Client: What surface of the target does this binder cover?

Consultant: It covers a patch of strands and neighbouring loops on a bacterial L,D-transpeptidase, where aromatic and aliphatic side chains lie among acidic groups and exposed backbone.

Client: Here is the target sequence: LDRANWYGSVTGWLILVDTSANRTLIFNRGNGTWVVNKDYSCTTGALWTPTVKGVFEVGLRGMSFGSGYTCWYWTQFYGDYLFHSVLYWPGSMTSIQDGRLGINASHGCVRLDIGNAKWIYDNIPSHTKVVVF

The starting design is a helical minibinder of 83 residues: QSREERRMRRYMRSFEAFMRYLRSQGMDLSEEEGRELRNLLLRKARRFGALFAFQYLLNLEEAARRSRRSFREILREMLRRGQ

Backbone model:
Amino acid sequence: LDRANWYGSVTGWLILVDTSANRTLIFNRGNGTWVVNKDYSCTTGALWTPTVKGVFEVGLRGMSFGSGYTCWYWTQFYGDYLFHSVLYWPGSMTSIQDGRLGINASHGCVRLDIGNAKWIYDNIPSHTKVVVF
Amino acid sequence: QSREERRMRRYMRSFEAFMRYLRSQGMDLSEEEGRELRNLLLRKARRFGALFAFQYLLNLEEAARRSRRSFREILREMLRRGQ
């Protein structure tokens, strides 16, 4: 929370990703300060394929991707680093292939419960600041 | 899904096929810019699959239309930011 107030954002939203705790925190603008709106469990990059740390901003988004699996509701924040759902069997939104959260297991993307990935996809404007630490 | 993947695979078969596709869509890129975009899309396809790469291209095109900026300007910005 105190760390969030070190950052500005050109939108009314700010996202912090804590790769040690595996939490995605989403803030909205209160009266002069950031207020926690969402606190999501996530899975971030594995030891050898970490989620890049730094200060970025939300870019593009799309419905899904995958070969041999499907990840839903992706939102890009830097290059090949995305927020997206946990892994589902191809084409499914209900049959989970790998749904583990709270661990360091991805190739760098930030995996979320599908409803939480959808919320970011639906509600977070492009150019929203994303801080990964 | 497979229809979009086949379309993307067709356009990406060669540099010439890709440039013909871009010109047919009104995306007036230089040969160097077209090569950079094709390489970017191939990297995205390797990482996330052809469907992702196709969606990425459509999103760039839409971003250009919504902002009334040229496709070239959007592409240059994305490449500069490491996107």

How are its variants judged?

Consultant: Every structure and outcome here is computed rather than measured. Each variant adds a binder mutation to the current lead, the best design so far, and is compared with it.

Client: What does Q55L, in helix 4, do?

Consultant: Predicted affinity falls sharply. The binder's Q55 hydrogen bonds to the target's W74, and with leucine the binder cannot be placed reliably. Leucine is similar in size but has no polar group, which suggests that the amide matters here. Q55 stays.

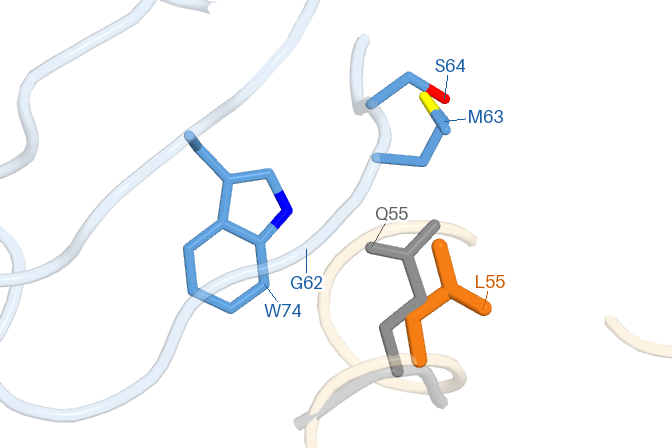
Q55L, laid onto the earlier design's pose, with the old side chain gray, the new one orange and target residues G62, M63, S64 and W74 blue. Dashes in these pictures mark polar contacts in a single prediction; a bond that most other predictions lack is treated as absent in the text.

Client: How about I74V, in helix 5?

Consultant: Predicted affinity increases, and this variant becomes the current lead. Neither isoleucine nor the smaller valine touches the target consistently, and the binder's N59 stops resting against the target's L60. The contacts do not explain the gain.

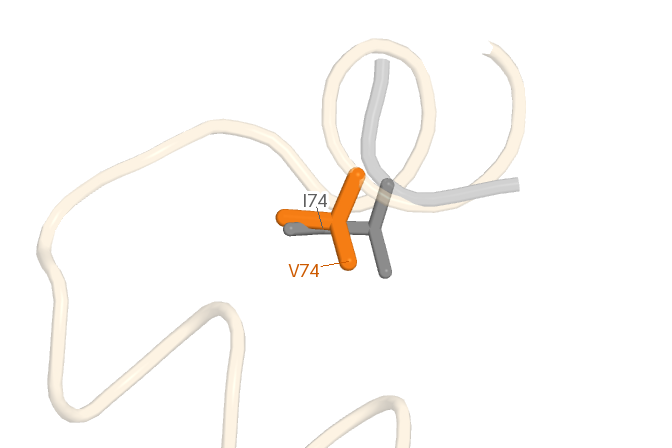
I74V, with no target residue near enough to draw.

Client: And A50S, in helix 4?

Consultant: It is predicted to be harmless, scoring about level with the current lead. Neither residue makes lasting contact with the target, so the added hydroxyl has no evident partner there. The mutation is not kept.

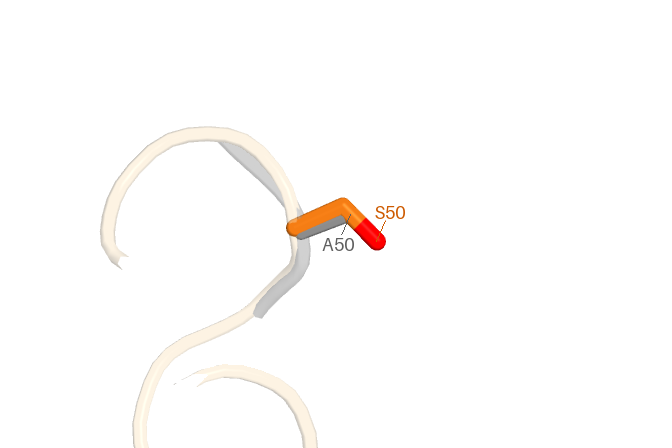
A50S, with no target residue within drawing range.

Client: What happens with K44L, in helix 3?

Consultant: It scores far below the current lead. The binder's K44 forms a salt bridge with the target's D80 and a hydrogen bond to the backbone of its G79. Leucine can supply neither, which may be why the variant has no dependable bound arrangement.

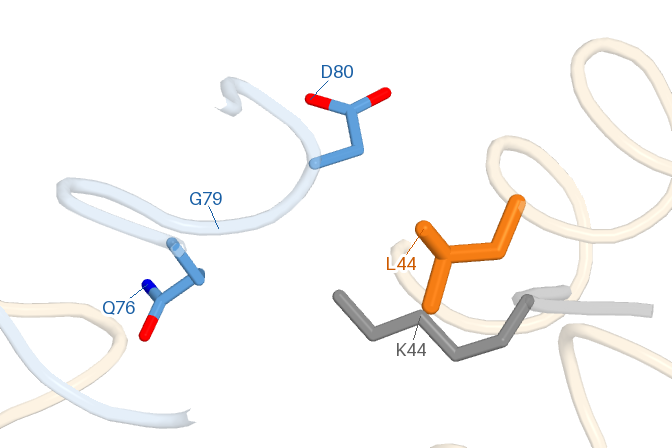
K44L beside target residues Q76, G79 and D80.

Client: What about Q83Y, in the loop at the binder's C terminus?

Consultant: Predicted affinity rises, and Q83Y joins I74V in the current lead. Glutamine hydrogen bonds to the target's Q76 and G79 backbone. Tyrosine instead bonds to the backbone of target residues E57 and F77 and lies against E57, G59, Q76, F77 and Y78, while its own backbone bonds to Q76. The binder's G82 also gains a backbone hydrogen bond with the target's G79. A ring with a polar tip seems to anchor the tail.

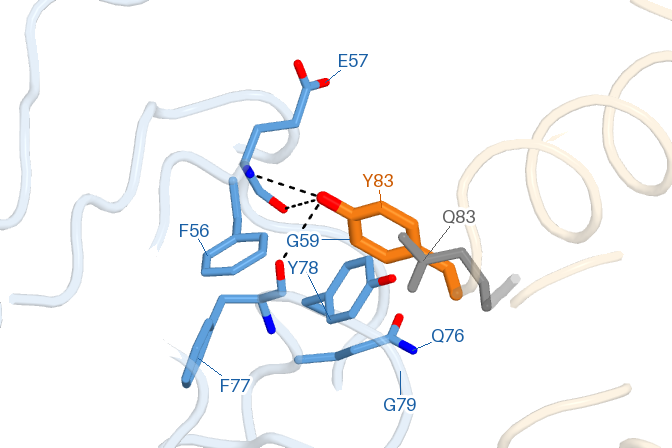
Q83Y among target residues including E57, G59, Q76, F77 and Y78.

Client: How does Y83F fare at that position?

Consultant: Predicted affinity decreases steeply. Phenylalanine still sits against the target's G59, Q76, F77 and Y78, but the contact with E57 and the hydrogen bonds to E57, F77 and Q76 disappear. Only the hydroxyl is removed, so it appears central to what tyrosine contributes. Y83 stays.

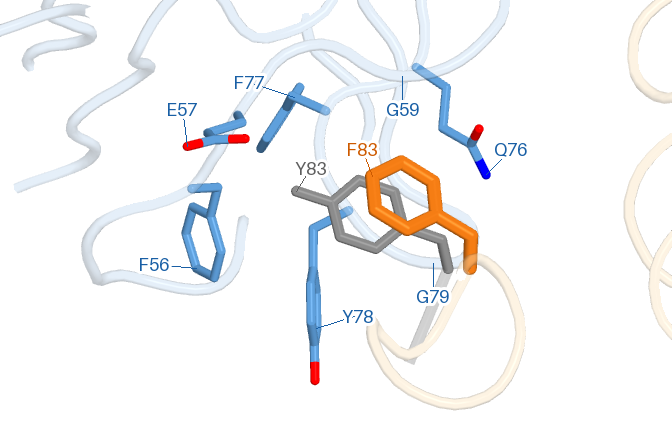
Y83F with target residues including E57, Q76, F77 and Y78.

Client: What comes of L58A, in helix 4?

Consultant: Predicted affinity is essentially unchanged. Neither leucine nor alanine engages the target steadily, so trimming this side chain apparently costs the interface little. The current lead keeps L58.

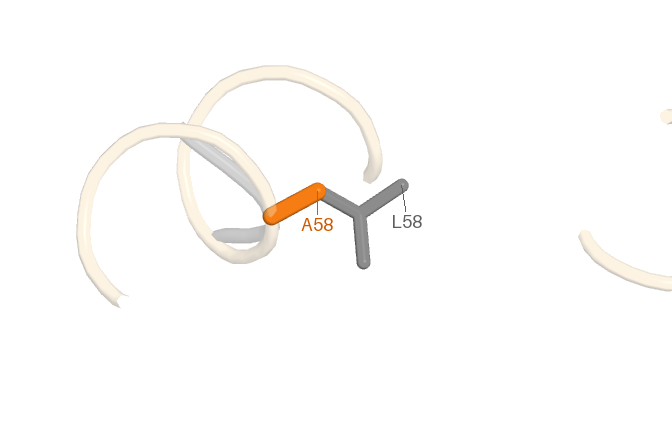
L58A, with no target residue close enough to show.

Client: And K44Y, in helix 3?

Consultant: It is predicted to be very harmful. Tyrosine lies against the target's G79 and D80 and hydrogen bonds to Q76, but gives up lysine's salt bridge and backbone bond. Binder residues Q55, G82 and Y83 also lose hydrogen bonds, although R47 gains a salt bridge with the target's D80. Taken with K44L, this suggests that position 44 needs a positive charge, so lysine remains.

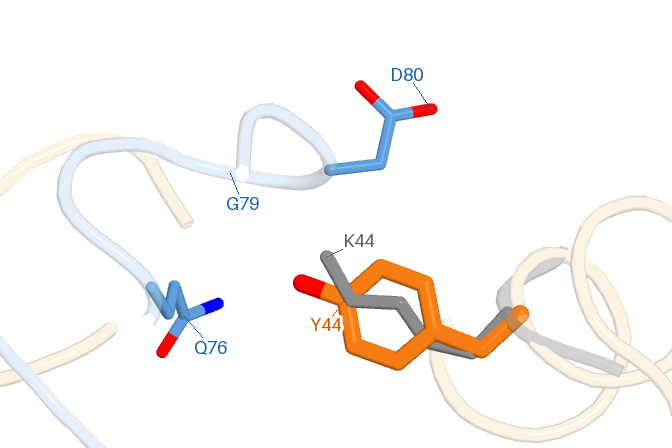
K44Y near target residues Q76, G79 and D80.

Client: What does Y83A do to the terminal loop?

Consultant: The variant scores far below the current lead and is dropped. Alanine keeps the bond from its own backbone to the target's Q76 but loses everything the ring and hydroxyl provide. New links from the binder's R47 and R81 to the target's D80 and H127, respectively, evidently do not compensate.

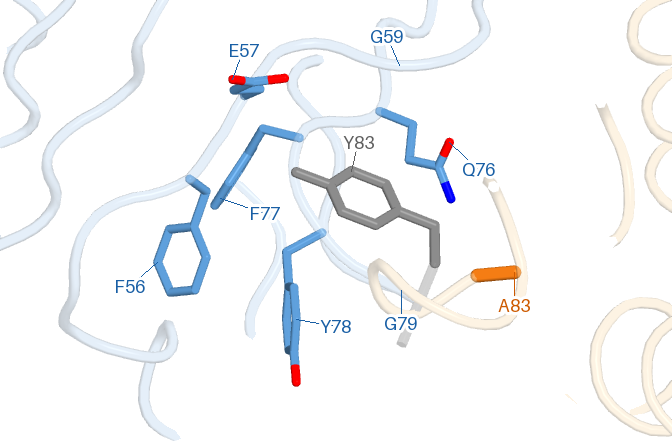
Y83A facing target residues including E57, G59, Q76 and F77.

Client: And Y83L?

Consultant: Predicted affinity falls, so tyrosine stays. Leucine touches the target's G59, Q76 and Y78 but makes none of tyrosine's hydrogen bonds, and the binder's Q55 loses its bond to the target's W74. Hydrophobic bulk alone again seems insufficient. The contacts do not clearly show why leucine costs less than phenylalanine.

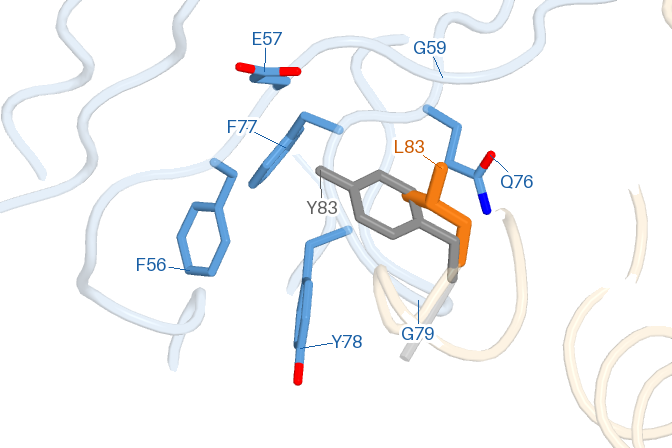
Y83L alongside target residues including G59, Q76 and Y78.

Client: How does M78Q, in helix 5, compare?

Consultant: Predicted affinity decreases greatly. Methionine rests on the target's L60, whereas glutamine only grazes the target's Q76. The binder's Y56 and Y83 also lose their hydrogen bonds to Q76. An amide is probably a poor partner for that leucine, and the loss may unsettle nearby contacts. M78 is retained.

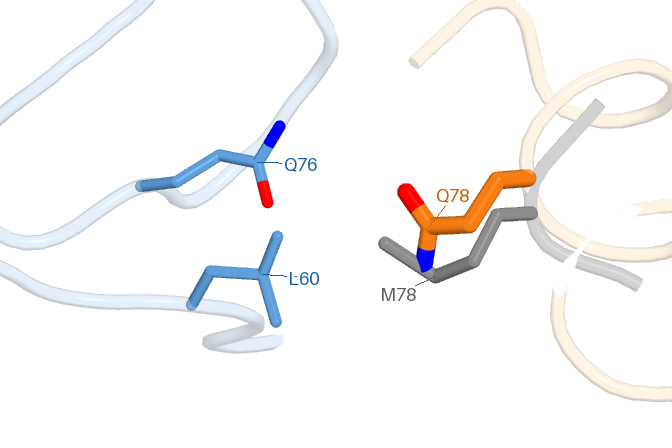
M78Q with target residues L60 and Q76.

Client: What about G82R, in the terminal loop?

Consultant: It is predicted to be strongly harmful. The binder's G82 pairs backbone to backbone with the target's G79, and with arginine no convincing complex emerges. Glycine allows tight approaches and backbone angles that other residues resist, and the tail may need that freedom.

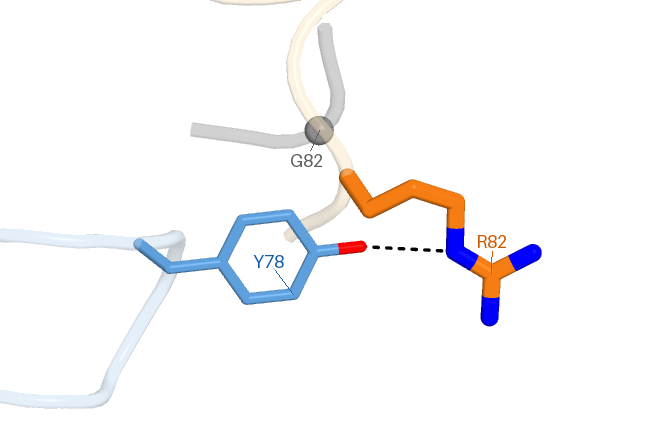
G82R next to target residue Y78.

Client: What is the effect of R81F, in helix 5?

Consultant: Predicted affinity falls a long way. The binder's R81 lies along the target's E57 and forms a salt bridge with it. With phenylalanine the binder's placement becomes uncertain, plausibly because a neutral ring cannot replace the charge pairing. R81 stays.

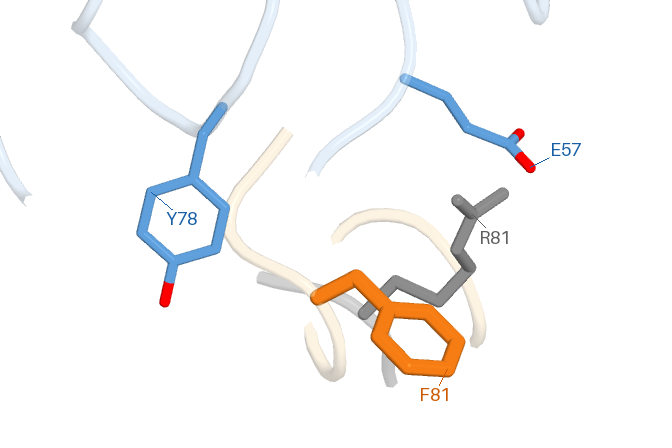
R81F beside target residues E57 and Y78.

Client: And F48I, in helix 3?

Consultant: This variant scores far below the current lead. The binder's F48 nestles among the target's F65, D80, L82 and C109, while the isoleucine variant finds no reliable position. Isoleucine is also hydrophobic, but shorter and branched near the backbone, so the ring's reach and flat shape probably matter.

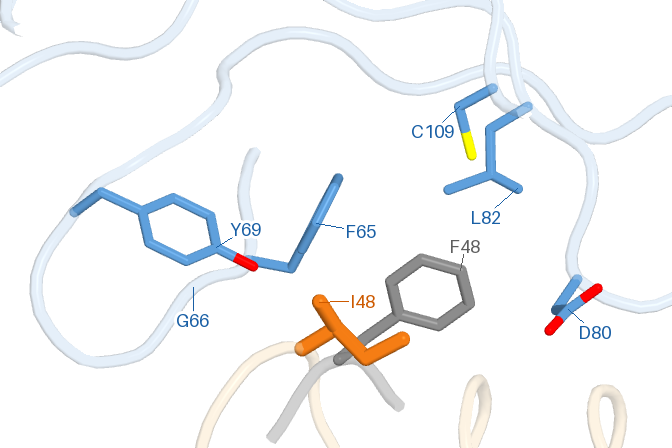
F48I among target residues including F65, D80, L82 and C109.

Client: How does N59D, in helix 4, turn out?

Consultant: Predicted affinity decreases sharply, and the mutation is set aside. Asparagine touches the target's L60 and hydrogen bonds to the backbone of its R61. Aspartate has nearly the same shape, yet gives no trustworthy model of the complex. Its side chain is negative and cannot donate a hydrogen bond, and either property could be responsible.

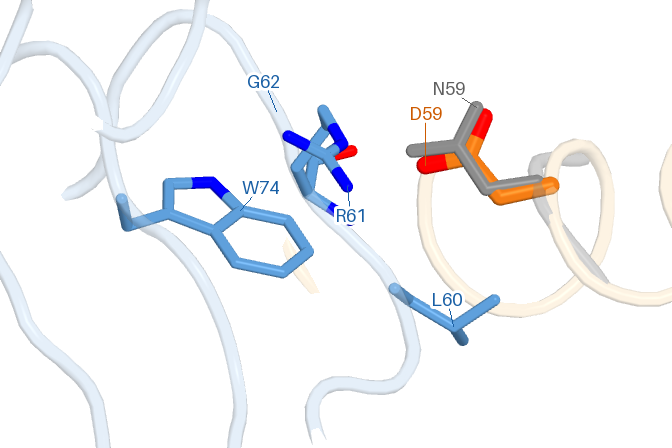
N59D with target residues L60, R61, G62 and W74.

Client: What does F52Y, in helix 4, bring?

Consultant: It is predicted to be very harmful. Tyrosine keeps phenylalanine's contacts with the target's F65, W74 and L82 and adds a hydrogen bond to D80. However, the binder's K44 loses its bond to the target's G79, and the binder's Y56 loses contact with the target's Q76. Accommodating the hydroxyl may disturb this polar network, so an added bond need not be a net gain. F52 stays.

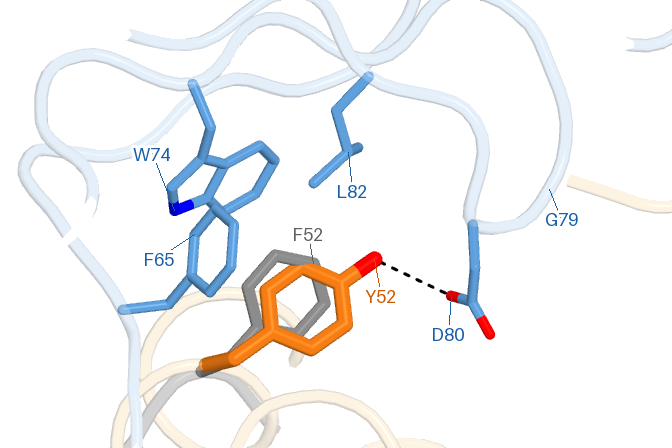
F52Y near target residues F65, W74, G79, D80 and L82.

Client: What about L60W, in the binder's helix 4?

Consultant: Predicted affinity falls steeply. The binder's L60 meets the target's L60, which happens to share its number. With tryptophan there is no well-defined docking, perhaps because the much larger ring cannot fit where the leucines meet. Leucine is kept.

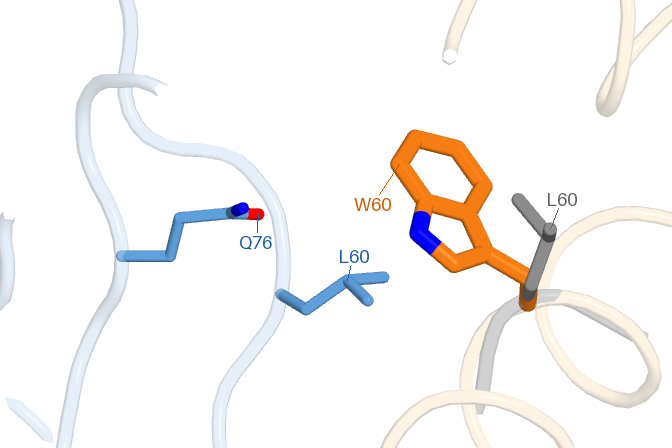
The binder's L60W beside target residues L60 and Q76.

Client: And N59S, in the same helix?

Consultant: Predicted affinity increases, making this variant the current lead. Like asparagine, serine touches the target's L60 and bonds to the R61 backbone. The binder's Q55 gains a hydrogen bond to the target's M63 backbone, and the binder's Y56 now reaches the target's W74. Unlike aspartate, serine remains a neutral donor, and its small size may let the helix settle closer.

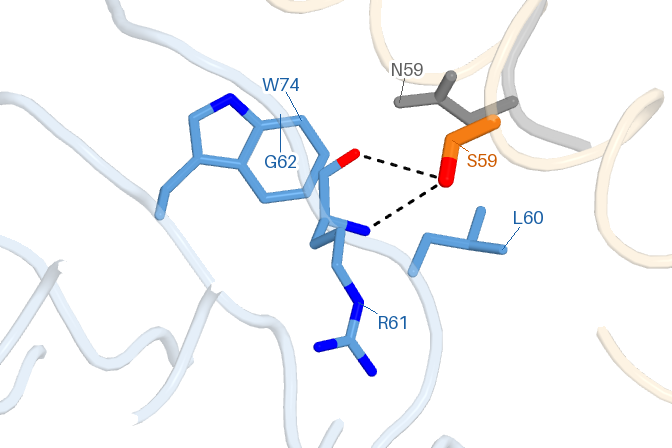
N59S with target residues L60, R61, G62 and W74.

Client: Which design comes out best overall?

Consultant: The one carrying I74V, Q83Y and N59S. It scores far above the starting design, and its interface is predicted with confidence. Its sequence is: QSREERRMRRYMRSFEAFMRYLRSQGMDLSEEEGRELRNLLLRKARRFGALFAFQYLLSLEEAARRSRRSFREVLREMLRRGY

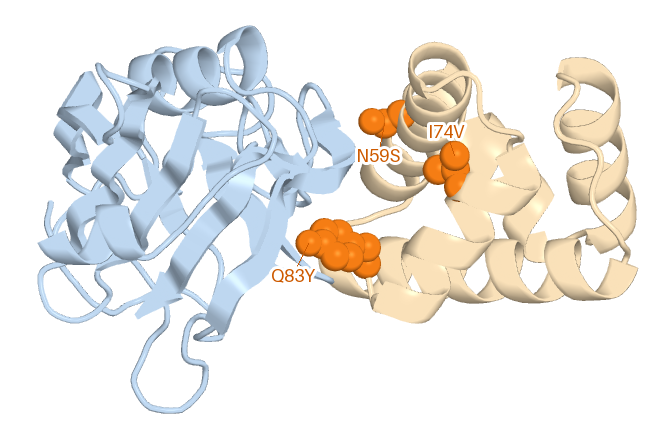
The whole final complex, with the target pale blue, the binder pale orange and the side chains that differ from the start as orange spheres.

Client: So what does this target want from a binder?

Consultant: The predictions favor closely fitted hydrophobic contacts bordered by specific polar ones. Phenylalanines at binder positions 48 and 52 cover the target's F65 and L82, while the binder's Y56, L60 and M78 gather around the target's L60. Positive side chains at binder positions 44 and 81 pair with the target's D80 and E57. The binder's R47 also touches D80, though its role, like that of Y56, rests on contacts alone.

They also favor hydrogen bonds to the target's exposed backbone. That means glutamine at binder position 55, which bonds to the target's W74 side chain too, a small neutral donor such as serine at 59, glycine at 82, and tyrosine at 83 with both ring and hydroxyl. Away from the interface, the mutations at 50 and 58 are predicted to be harmless, and valine at 74 helpful for unclear reasons.

The predictions argue against removing the charges at 44 and 81, making 55 hydrophobic or 78 polar, placing an acid at 59, or adding bulk at 60 or 82. Even modest swaps deserve caution: isoleucine does not stand in for phenylalanine at 48, and the hydroxyl favored on the ring at 83 is disfavored on the ring at 52.